Changing an antibody's interface with YgiN

The starting design is an antibody Fv that sits against a mostly helical face of YgiN, a bacterial quinol monooxygenase.

Target sequence: MFHIMVLLKVKNPRDIDTVATLLAQVSAVTLEEESCCKKLDVYHSQVDPNLFVLVEQWDKKEDWEAHRNERAFKEIYQPQVLPLVEREPHISELISTPRSL

Starting design: VH: EVQLQESGPSLVKPSQTLSLTCSVTGDSVTDDIWSWIRKFPGNKLEYMGYIFITGFTIYHPSLKSRISITRDTSKNQYYLQLNSVTTEDTATYYCARGFFEYWGQGTSVTVSS VL: DIVLTQSPATLSVTPGDSVSLSCRASQSVKKLLHWYQQKSHESPRLLIKYATRSVSGIPSRFSGSGSGTDFTLSINSVETEDFGMYFCQQALRLPLTFGGGTKLEIK

A model of the two together, with the target as the first chain:
Amino acid sequence: MFHIMVLLKVKNPRDIDTVATLLAQVSAVTLEEESCCKKLDVYHSQVDPNLFVLVEQWDKKEDWEAHRNERAFKEIYQPQVLPLVEREPHISELISTPRSL
Amino acid sequence: EVQLQESGPSLVKPSQTLSLTCSVTGDSVTDDIWSWIRKFPGNKLEYMGYIFITGFTIYHPSLKSRISITRDTSKNQYYLQLNSVTTEDTATYYCARGFFEYWGQGTSVTVSS
Amino acid sequence: DIVLTQSPATLSVTPGDSVSLSCRASQSVKKLLHWYQQKSHESPRLLIKYATRSVSGIPSRFSGSGSGTDFTLSINSVETEDFGMYFCQQALRLPLTFGGGTKLEIK
Repeated sequence: MFHIMVLLKVKNPRDIDTVATLLAQVSAVTLEEESCCKKLDVYHSQVDPNLFVLVEQWDKKEDWEAHRNERAFKEIYQPQVLPLVEREPHISELISTPRSL
Repeated sequence: EVQLQESGPSLVKPSQTLSLTCSVTGDSVTDDIWSWIRKFPGNKLEYMGYIFITGFTIYHPSLKSRISITRDTSKNQYYLQLNSVTTEDTATYYCARGFFEYWGQGTSVTVSS
Repeated sequence: DIVLTQSPATLSVTPGDSVSLSCRASQSVKKLLHWYQQKSHESPRLLIKYATRSVSGIPSRFSGSGSGTDFTLSINSVETEDFGMYFCQQALRLPLTFGGGTKLEIK
């Protein structure tokens, strides 16, 4: 299981609702079309309104890398989201979970 | 204060091209997603297409063969062209910013012989 | 395409009544469901965003609930300026789609 958290800081506050909508679209398309993606949750900070956090789980790191060739990345994330944000990826290890279900 | 104002003909003959302009003030046409939406007689609303911040366009599949959305950054305007219109294209046409946020006033277009 | 089905088509009420308008999606739109009001000769006005979030300048008598496929717009104590058309709209899947509308009219 490959885990990554991605911090996305919106450059201009006018773009917050556009980024929120696009990220929800990316999450939905990715989970529907890419079976190796097990989680792509989108959080919008209630403390910093410019901050979004993606919580992602993939079968393998290679599957996460191959995501760059998929429709969600090529048509939505790269051309429409990334120009509006500063990206900070955090490849992570799961060290504790309270339950499996 | 973002303001959007549609302009163009109110009457177009079948088989002609419908051309509409959206004039944007209070924002830059390159700073958001801009769309064209129409409301048919009977209150049915339809998104026609979008022009994205990068200039990429996505069109409703039913319109893809005859629609074009473009923009002019120097005039801060974006445009709808709908080719080969029929009476079924009679509607009120709106320009809009983003996916749901703000709409123009609307312009009524009738397609009639 | 995601089909949004609004019910009832027409809702006749007396000012002061509280009402609920339904929007059902053909597949999950999560929370990306927005509500609009449209009065005669006006452009649509955003009332509720993301199914439940209030919009600045909208009276607090308007509220939204639901997620996934079943959504409700509630109007507590309808006022005379509330009569008109109400639309839901989903923003999760392209093409973006609207419901057929509910007409709120005076009884």

Numbering runs sequentially along each chain, without an antibody scheme. Heavy-chain CDR-H1 meets target R14 and T18, CDR-H2 lies against target P79, Q80 and L84, and CDR-H3 covers target D17, T21 and L22. The light chain follows the target helix from D17 to E32, with a salt bridge at each end. All structures and binding effects here come from computation, not experiment.

1. Q: What does light-chain L32P do in CDR-L1?
A: It is predicted to bind worse than the start. Leucine rests against target T21 and A24, whereas proline only grazes A24. Heavy-chain contacts also shift, but the likely cost is poorer coverage of the helix.

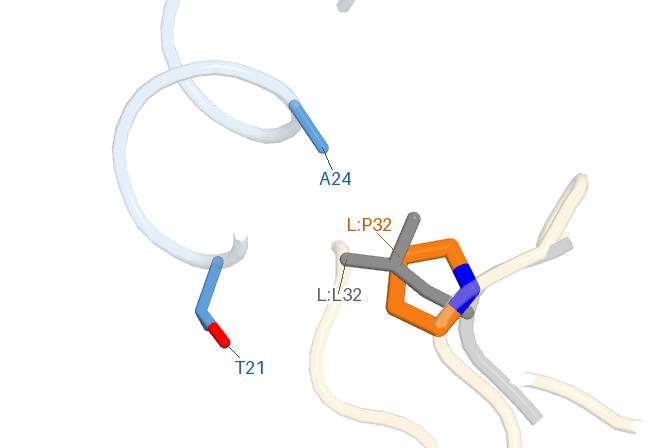
Light-chain L32P beside target T21 and A24, with the old side chain gray, the new one orange and target residues blue. These views use one predicted model apiece and draw its polar contacts as dashes; the text goes by what most predictions agree on, which may be fewer bonds.

2. Q: How about light-chain K49D in the framework with light-chain A91S in CDR-L3?
A: The pair is predicted to be very damaging. The lysine forms a salt bridge with target D17, and the alanine makes a backbone hydrogen bond to target Q25. The variant cannot be placed reliably, so its contacts are unknown. Repulsion between the new aspartate and target D17 is plausible, but either change could be responsible.

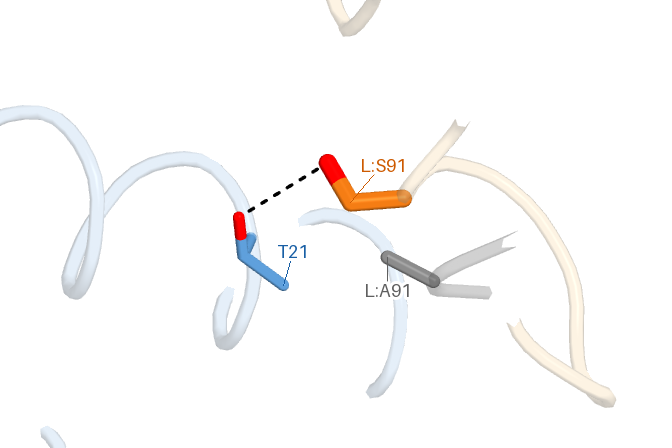
Light-chain A91S beside target T21.

3. Q: What follows from heavy-chain I33V in CDR-H1 plus heavy-chain R97E in CDR-H3?
A: The modelled interaction gets much weaker. Isoleucine packs against target T18 and L22, while the shorter valine hardly reaches T18. Glutamate removes a positive charge near target R14 but finds no lasting partner. Lost packing may outweigh any electrostatic relief, though the effects cannot be separated.

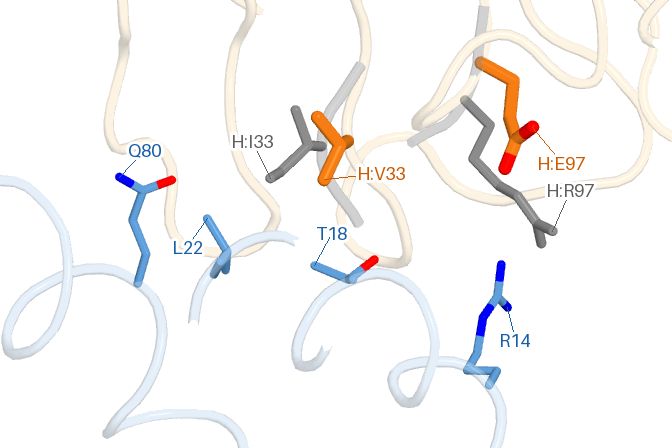
Heavy-chain I33V and R97E with target R14, T18, L22 and Q80.

4. Q: What does light-chain L32F do in CDR-L1?
A: It is predicted to bind better, giving a new best design so far. Phenylalanine keeps leucine's contacts with target T21 and A24 and adds A20. Small helix side chains probably leave room for a flat ring. Meanwhile, heavy-chain D32 trades its hydrogen bond to target T18 for a salt bridge with R14, and heavy-chain D31 and Y50 gain hydrogen bonds to target R14 and Q80, respectively.

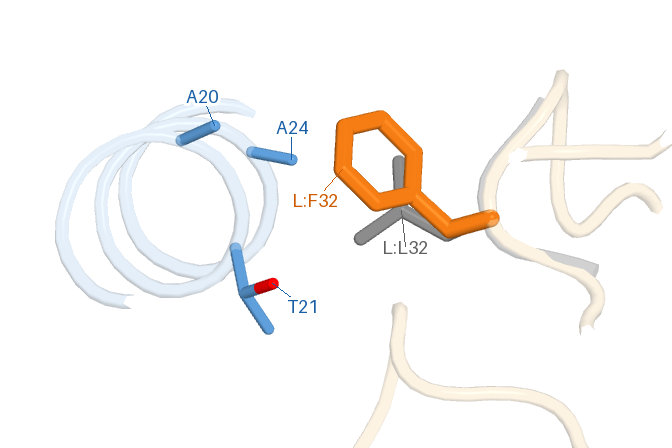
Light-chain L32F with target A20, T21 and A24.

5. Q: How does heavy-chain F56Y in CDR-H2 fare?
A: It is a poorer predicted binder than the best design so far. Tyrosine retains the packing on target P79 and Q80 and reaches E75, but light-chain F32 loses target A20. The added hydroxyl makes no hydrogen bond to the target, so it may shed water without compensation.

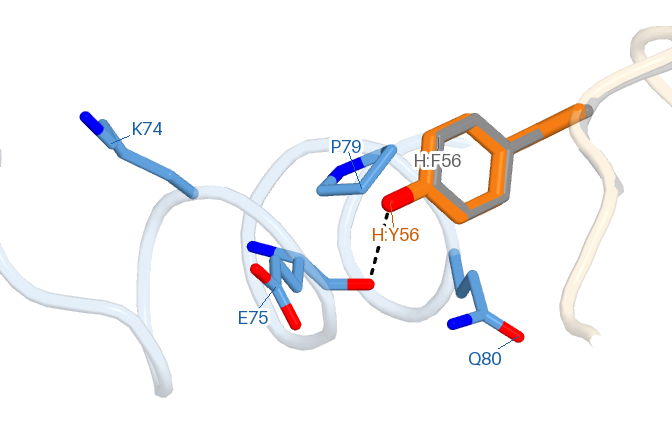
Heavy-chain F56Y with target K74, E75, P79 and Q80.

6. Q: What about heavy-chain D27M in CDR-H1 with heavy-chain R97K in CDR-H3?
A: Together they are predicted to be very harmful. The aspartate's salt bridge to target R14 disappears, as does the arginine's close approach to that same residue, and neither replacement holds a contact. Heavy-chain D31 takes over from D32 in bridging to target R14. Losing an acid here probably matters, although the lysine may contribute.

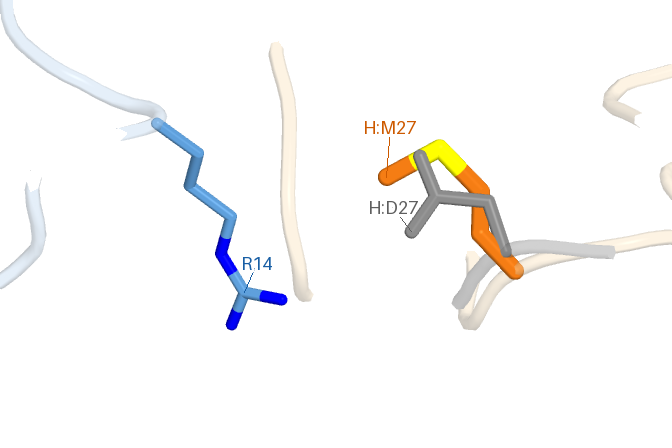
Heavy-chain D27M beside target R14.

7. Q: What happens with light-chain A91G in CDR-L3?
A: The design is predicted to bind far worse. The backbone hydrogen bond to target Q25 survives, but heavy-chain F100 comes away from target D17 and light-chain F32 from target A20. Glycine lacks alanine's methyl group and is more flexible, so it may unsettle the surrounding loops.

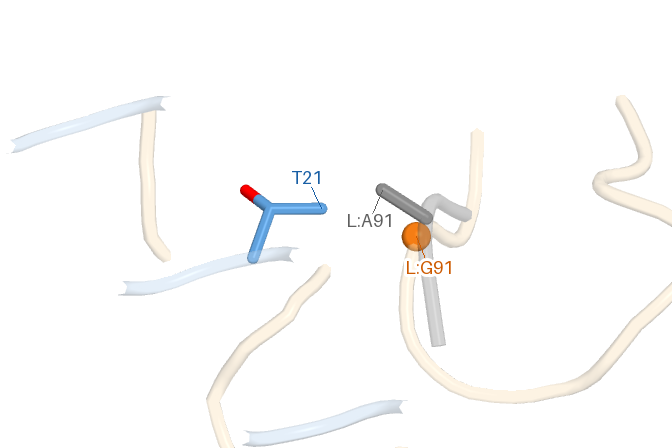
Light-chain A91G beside target T21.

8. Q: How does heavy-chain D32S in CDR-H1 fare?
A: The modelled interaction gets weaker. Aspartate forms a salt bridge with target R14, which the neutral serine only brushes. Heavy-chain F100 also loses its packing on target D17. The negative charge seems to be useful here.

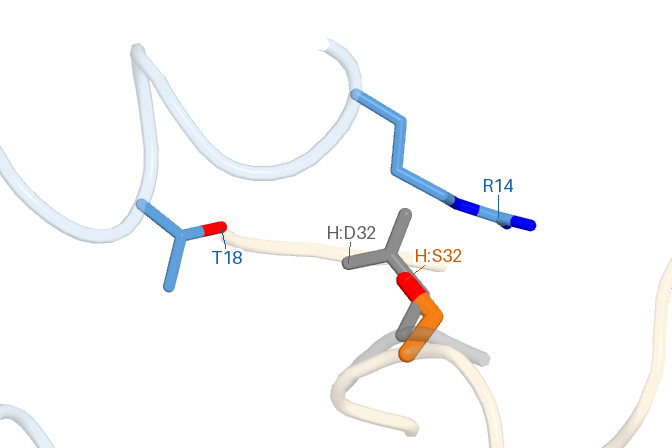
Heavy-chain D32S with target R14 and T18.

9. Q: What comes of heavy-chain D27Q in CDR-H1 with light-chain A91N in CDR-L3?
A: This is a much poorer predicted binder. Glutamine scarcely meets target R14, which loses its salt bridges to both heavy-chain D27 and D32. Asparagine keeps the backbone bond to target Q25 and adds packing on T21, while light-chain R53 gains a salt bridge to target D17. Lost charge pairing, crowding by the larger asparagine, or both may outweigh those gains.

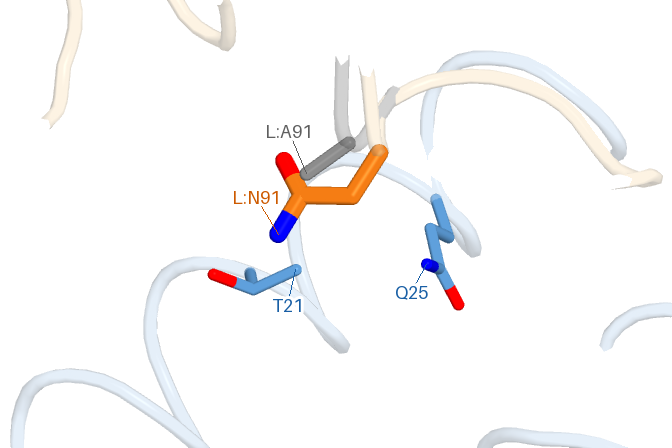
Light-chain A91N with target T21 and Q25.

10. Q: How about heavy-chain Y50E in CDR-H2 with light-chain F32W in CDR-L1?
A: The combination is predicted to be severely damaging. Beforehand, the tyrosine packs against and hydrogen-bonds to target Q80, and the phenylalanine covers target A20, T21 and A24. Afterward, no dependable binding arrangement emerges, so contacts cannot tell us which change is at fault.

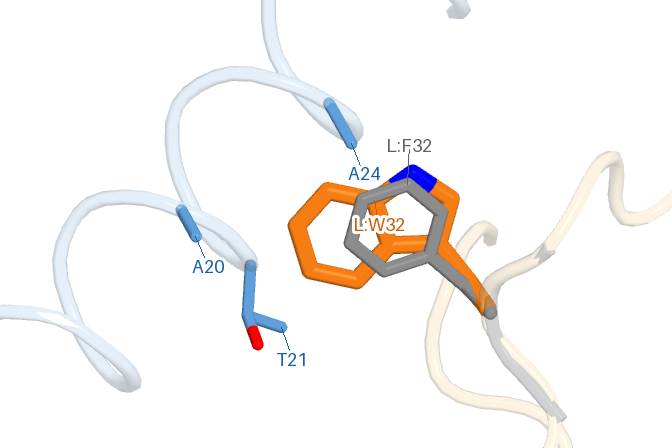
Light-chain F32W, laid onto the earlier design's pose, with target A20, T21 and A24.

11. Q: What does heavy-chain D27E do in CDR-H1?
A: It is predicted to be harmful. Glutamate preserves the salt bridge to target R14, while the neighboring bridge moves from heavy-chain D32 to D31. The contacts offer no clear explanation, though the longer side chain may fit this acidic cluster less well.

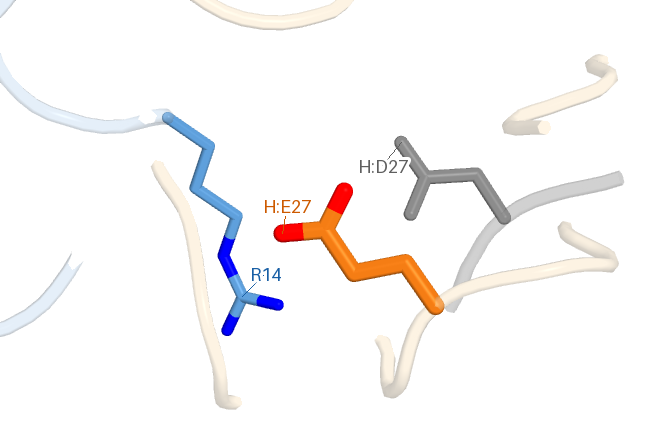
Heavy-chain D27E beside target R14.

12. Q: What happens with heavy-chain F52N in CDR-H2?
A: The change is predicted to be helpful and joins light-chain L32F in the best design so far. Phenylalanine lies against target L22, Q80 and L84. Asparagine gives that up for a hydrogen bond to the backbone of target P79. A compact donor may suit this loop's carbonyl better than a bulky ring does.

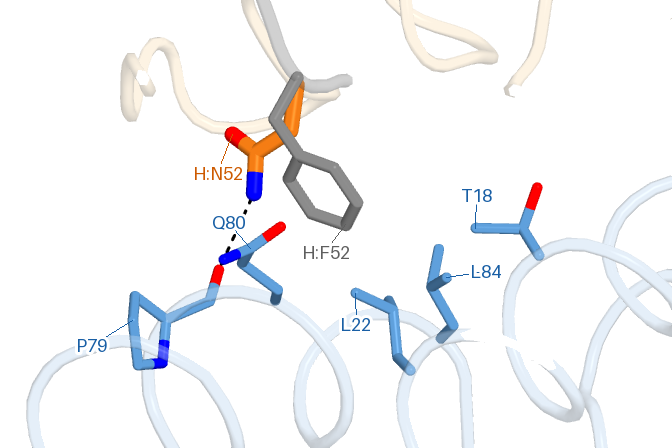
Heavy-chain F52N with target T18, L22, P79, Q80 and L84.

13. Q: What follows from heavy-chain F56Y in CDR-H2 plus light-chain L94W in CDR-L3?
A: The modelled interaction gets stronger, and both changes are kept. The ring still packs against target P79 and Q80, but packing on E75 gives way to a hydrogen bond to its backbone. Leucine only skims target Q25, and tryptophan has no consistent contact. Heavy-chain D32 also gains packing on target R14. The new hydrogen bond might explain the contrast with step 5, but heavy-chain N52 and light-chain W94 are now present too, so neither change earns sole credit.

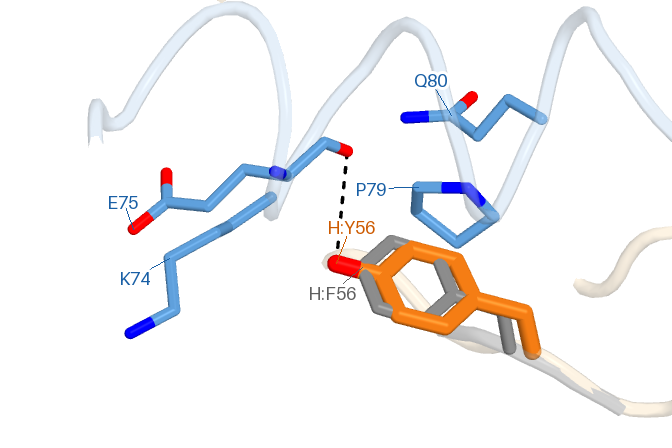
Heavy-chain F56Y with target K74, E75, P79 and Q80.

14. Q: What about heavy-chain F100Y in CDR-H3 with light-chain L92F in CDR-L3?
A: This variant is predicted to bind worse. Tyrosine keeps the packing on target D17 and adds a hydrogen bond to it, while phenylalanine covers target A24 and A28 as leucine does. However, light-chain A91 loses its backbone bond to target Q25, perhaps because its bulkier neighbor shifts the loop. Neither change is tested alone.

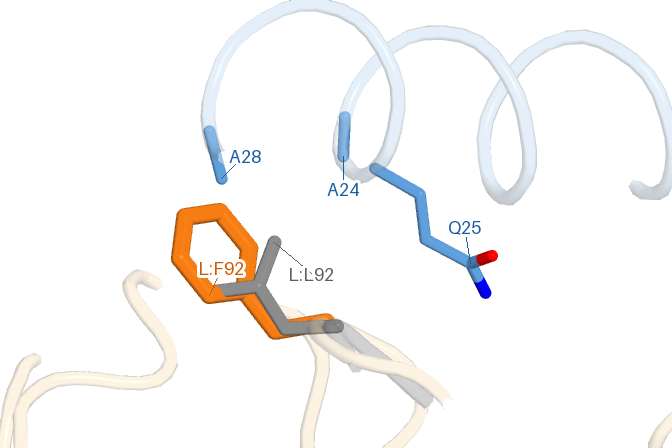
Light-chain L92F with target A24, Q25 and A28.

15. Q: What comes of heavy-chain I53R in CDR-H2 with heavy-chain F99L in CDR-H3?
A: The pair is predicted to be tolerated, with binding about the same, and is not kept. Isoleucine contacts target P83 and L84. Arginine retains L84 and forms a salt bridge with target D15, but also approaches the positive R14. Phenylalanine spans target T18, T21 and L22, whereas leucine reaches only T21, and heavy-chain I33 picks up target T18. Gains and losses may cancel.

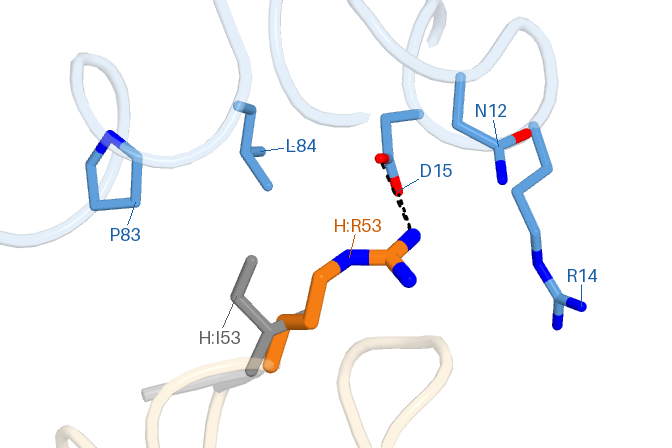
Heavy-chain I53R with target N12, R14, D15, P83 and L84.

The best design overall carries heavy-chain F52N and F56Y with light-chain L32F and L94W. It is predicted to bind far better than the start, and its interface is modelled with confidence.

Final design: VH: EVQLQESGPSLVKPSQTLSLTCSVTGDSVTDDIWSWIRKFPGNKLEYMGYINITGYTIYHPSLKSRISITRDTSKNQYYLQLNSVTTEDTATYYCARGFFEYWGQGTSVTVSS VL: DIVLTQSPATLSVTPGDSVSLSCRASQSVKKFLHWYQQKSHESPRLLIKYATRSVSGIPSRFSGSGSGTDFTLSINSVETEDFGMYFCQQALRWPLTFGGGTKLEIK

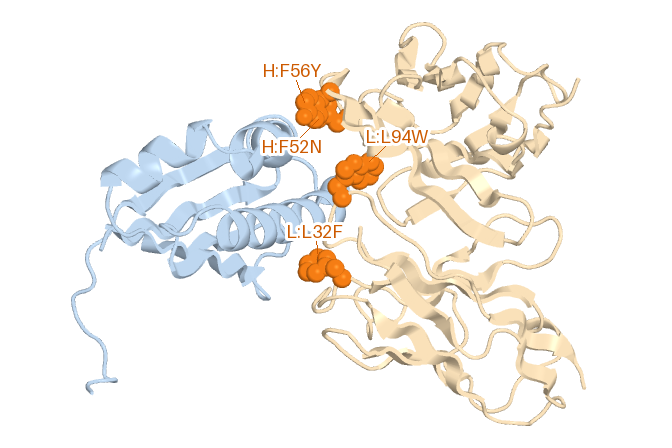
The final complex, with the target pale blue, the binder pale orange and side chains that differ from the start as orange spheres.

Along the target helix, the predictions favor nonpolar coverage: phenylalanine at light-chain 32 over target A20, T21 and A24, alongside the retained light-chain L92 and heavy-chain I33, F99 and F100. They also favor alanine at light-chain 91, with its backbone bond to target Q25.

Around target R14, they favor aspartates at heavy-chain 27 and 32, while the positive light-chain K49 and R93 pair with target D17 and E32. Near the target's P79 loop, they favor hydrogen-bond donors: asparagine at heavy-chain 52, the retained tyrosine at heavy-chain 50, and tyrosine at heavy-chain 56 when accompanied by heavy-chain N52 and light-chain W94.

The predictions argue against proline at light-chain 32, glycine at light-chain 91, serine at heavy-chain 32 and even glutamate at heavy-chain 27. Acids at light-chain 49 or heavy-chain 50 and 97, and tryptophan at light-chain 32, are also suspect, although each appears only alongside another change.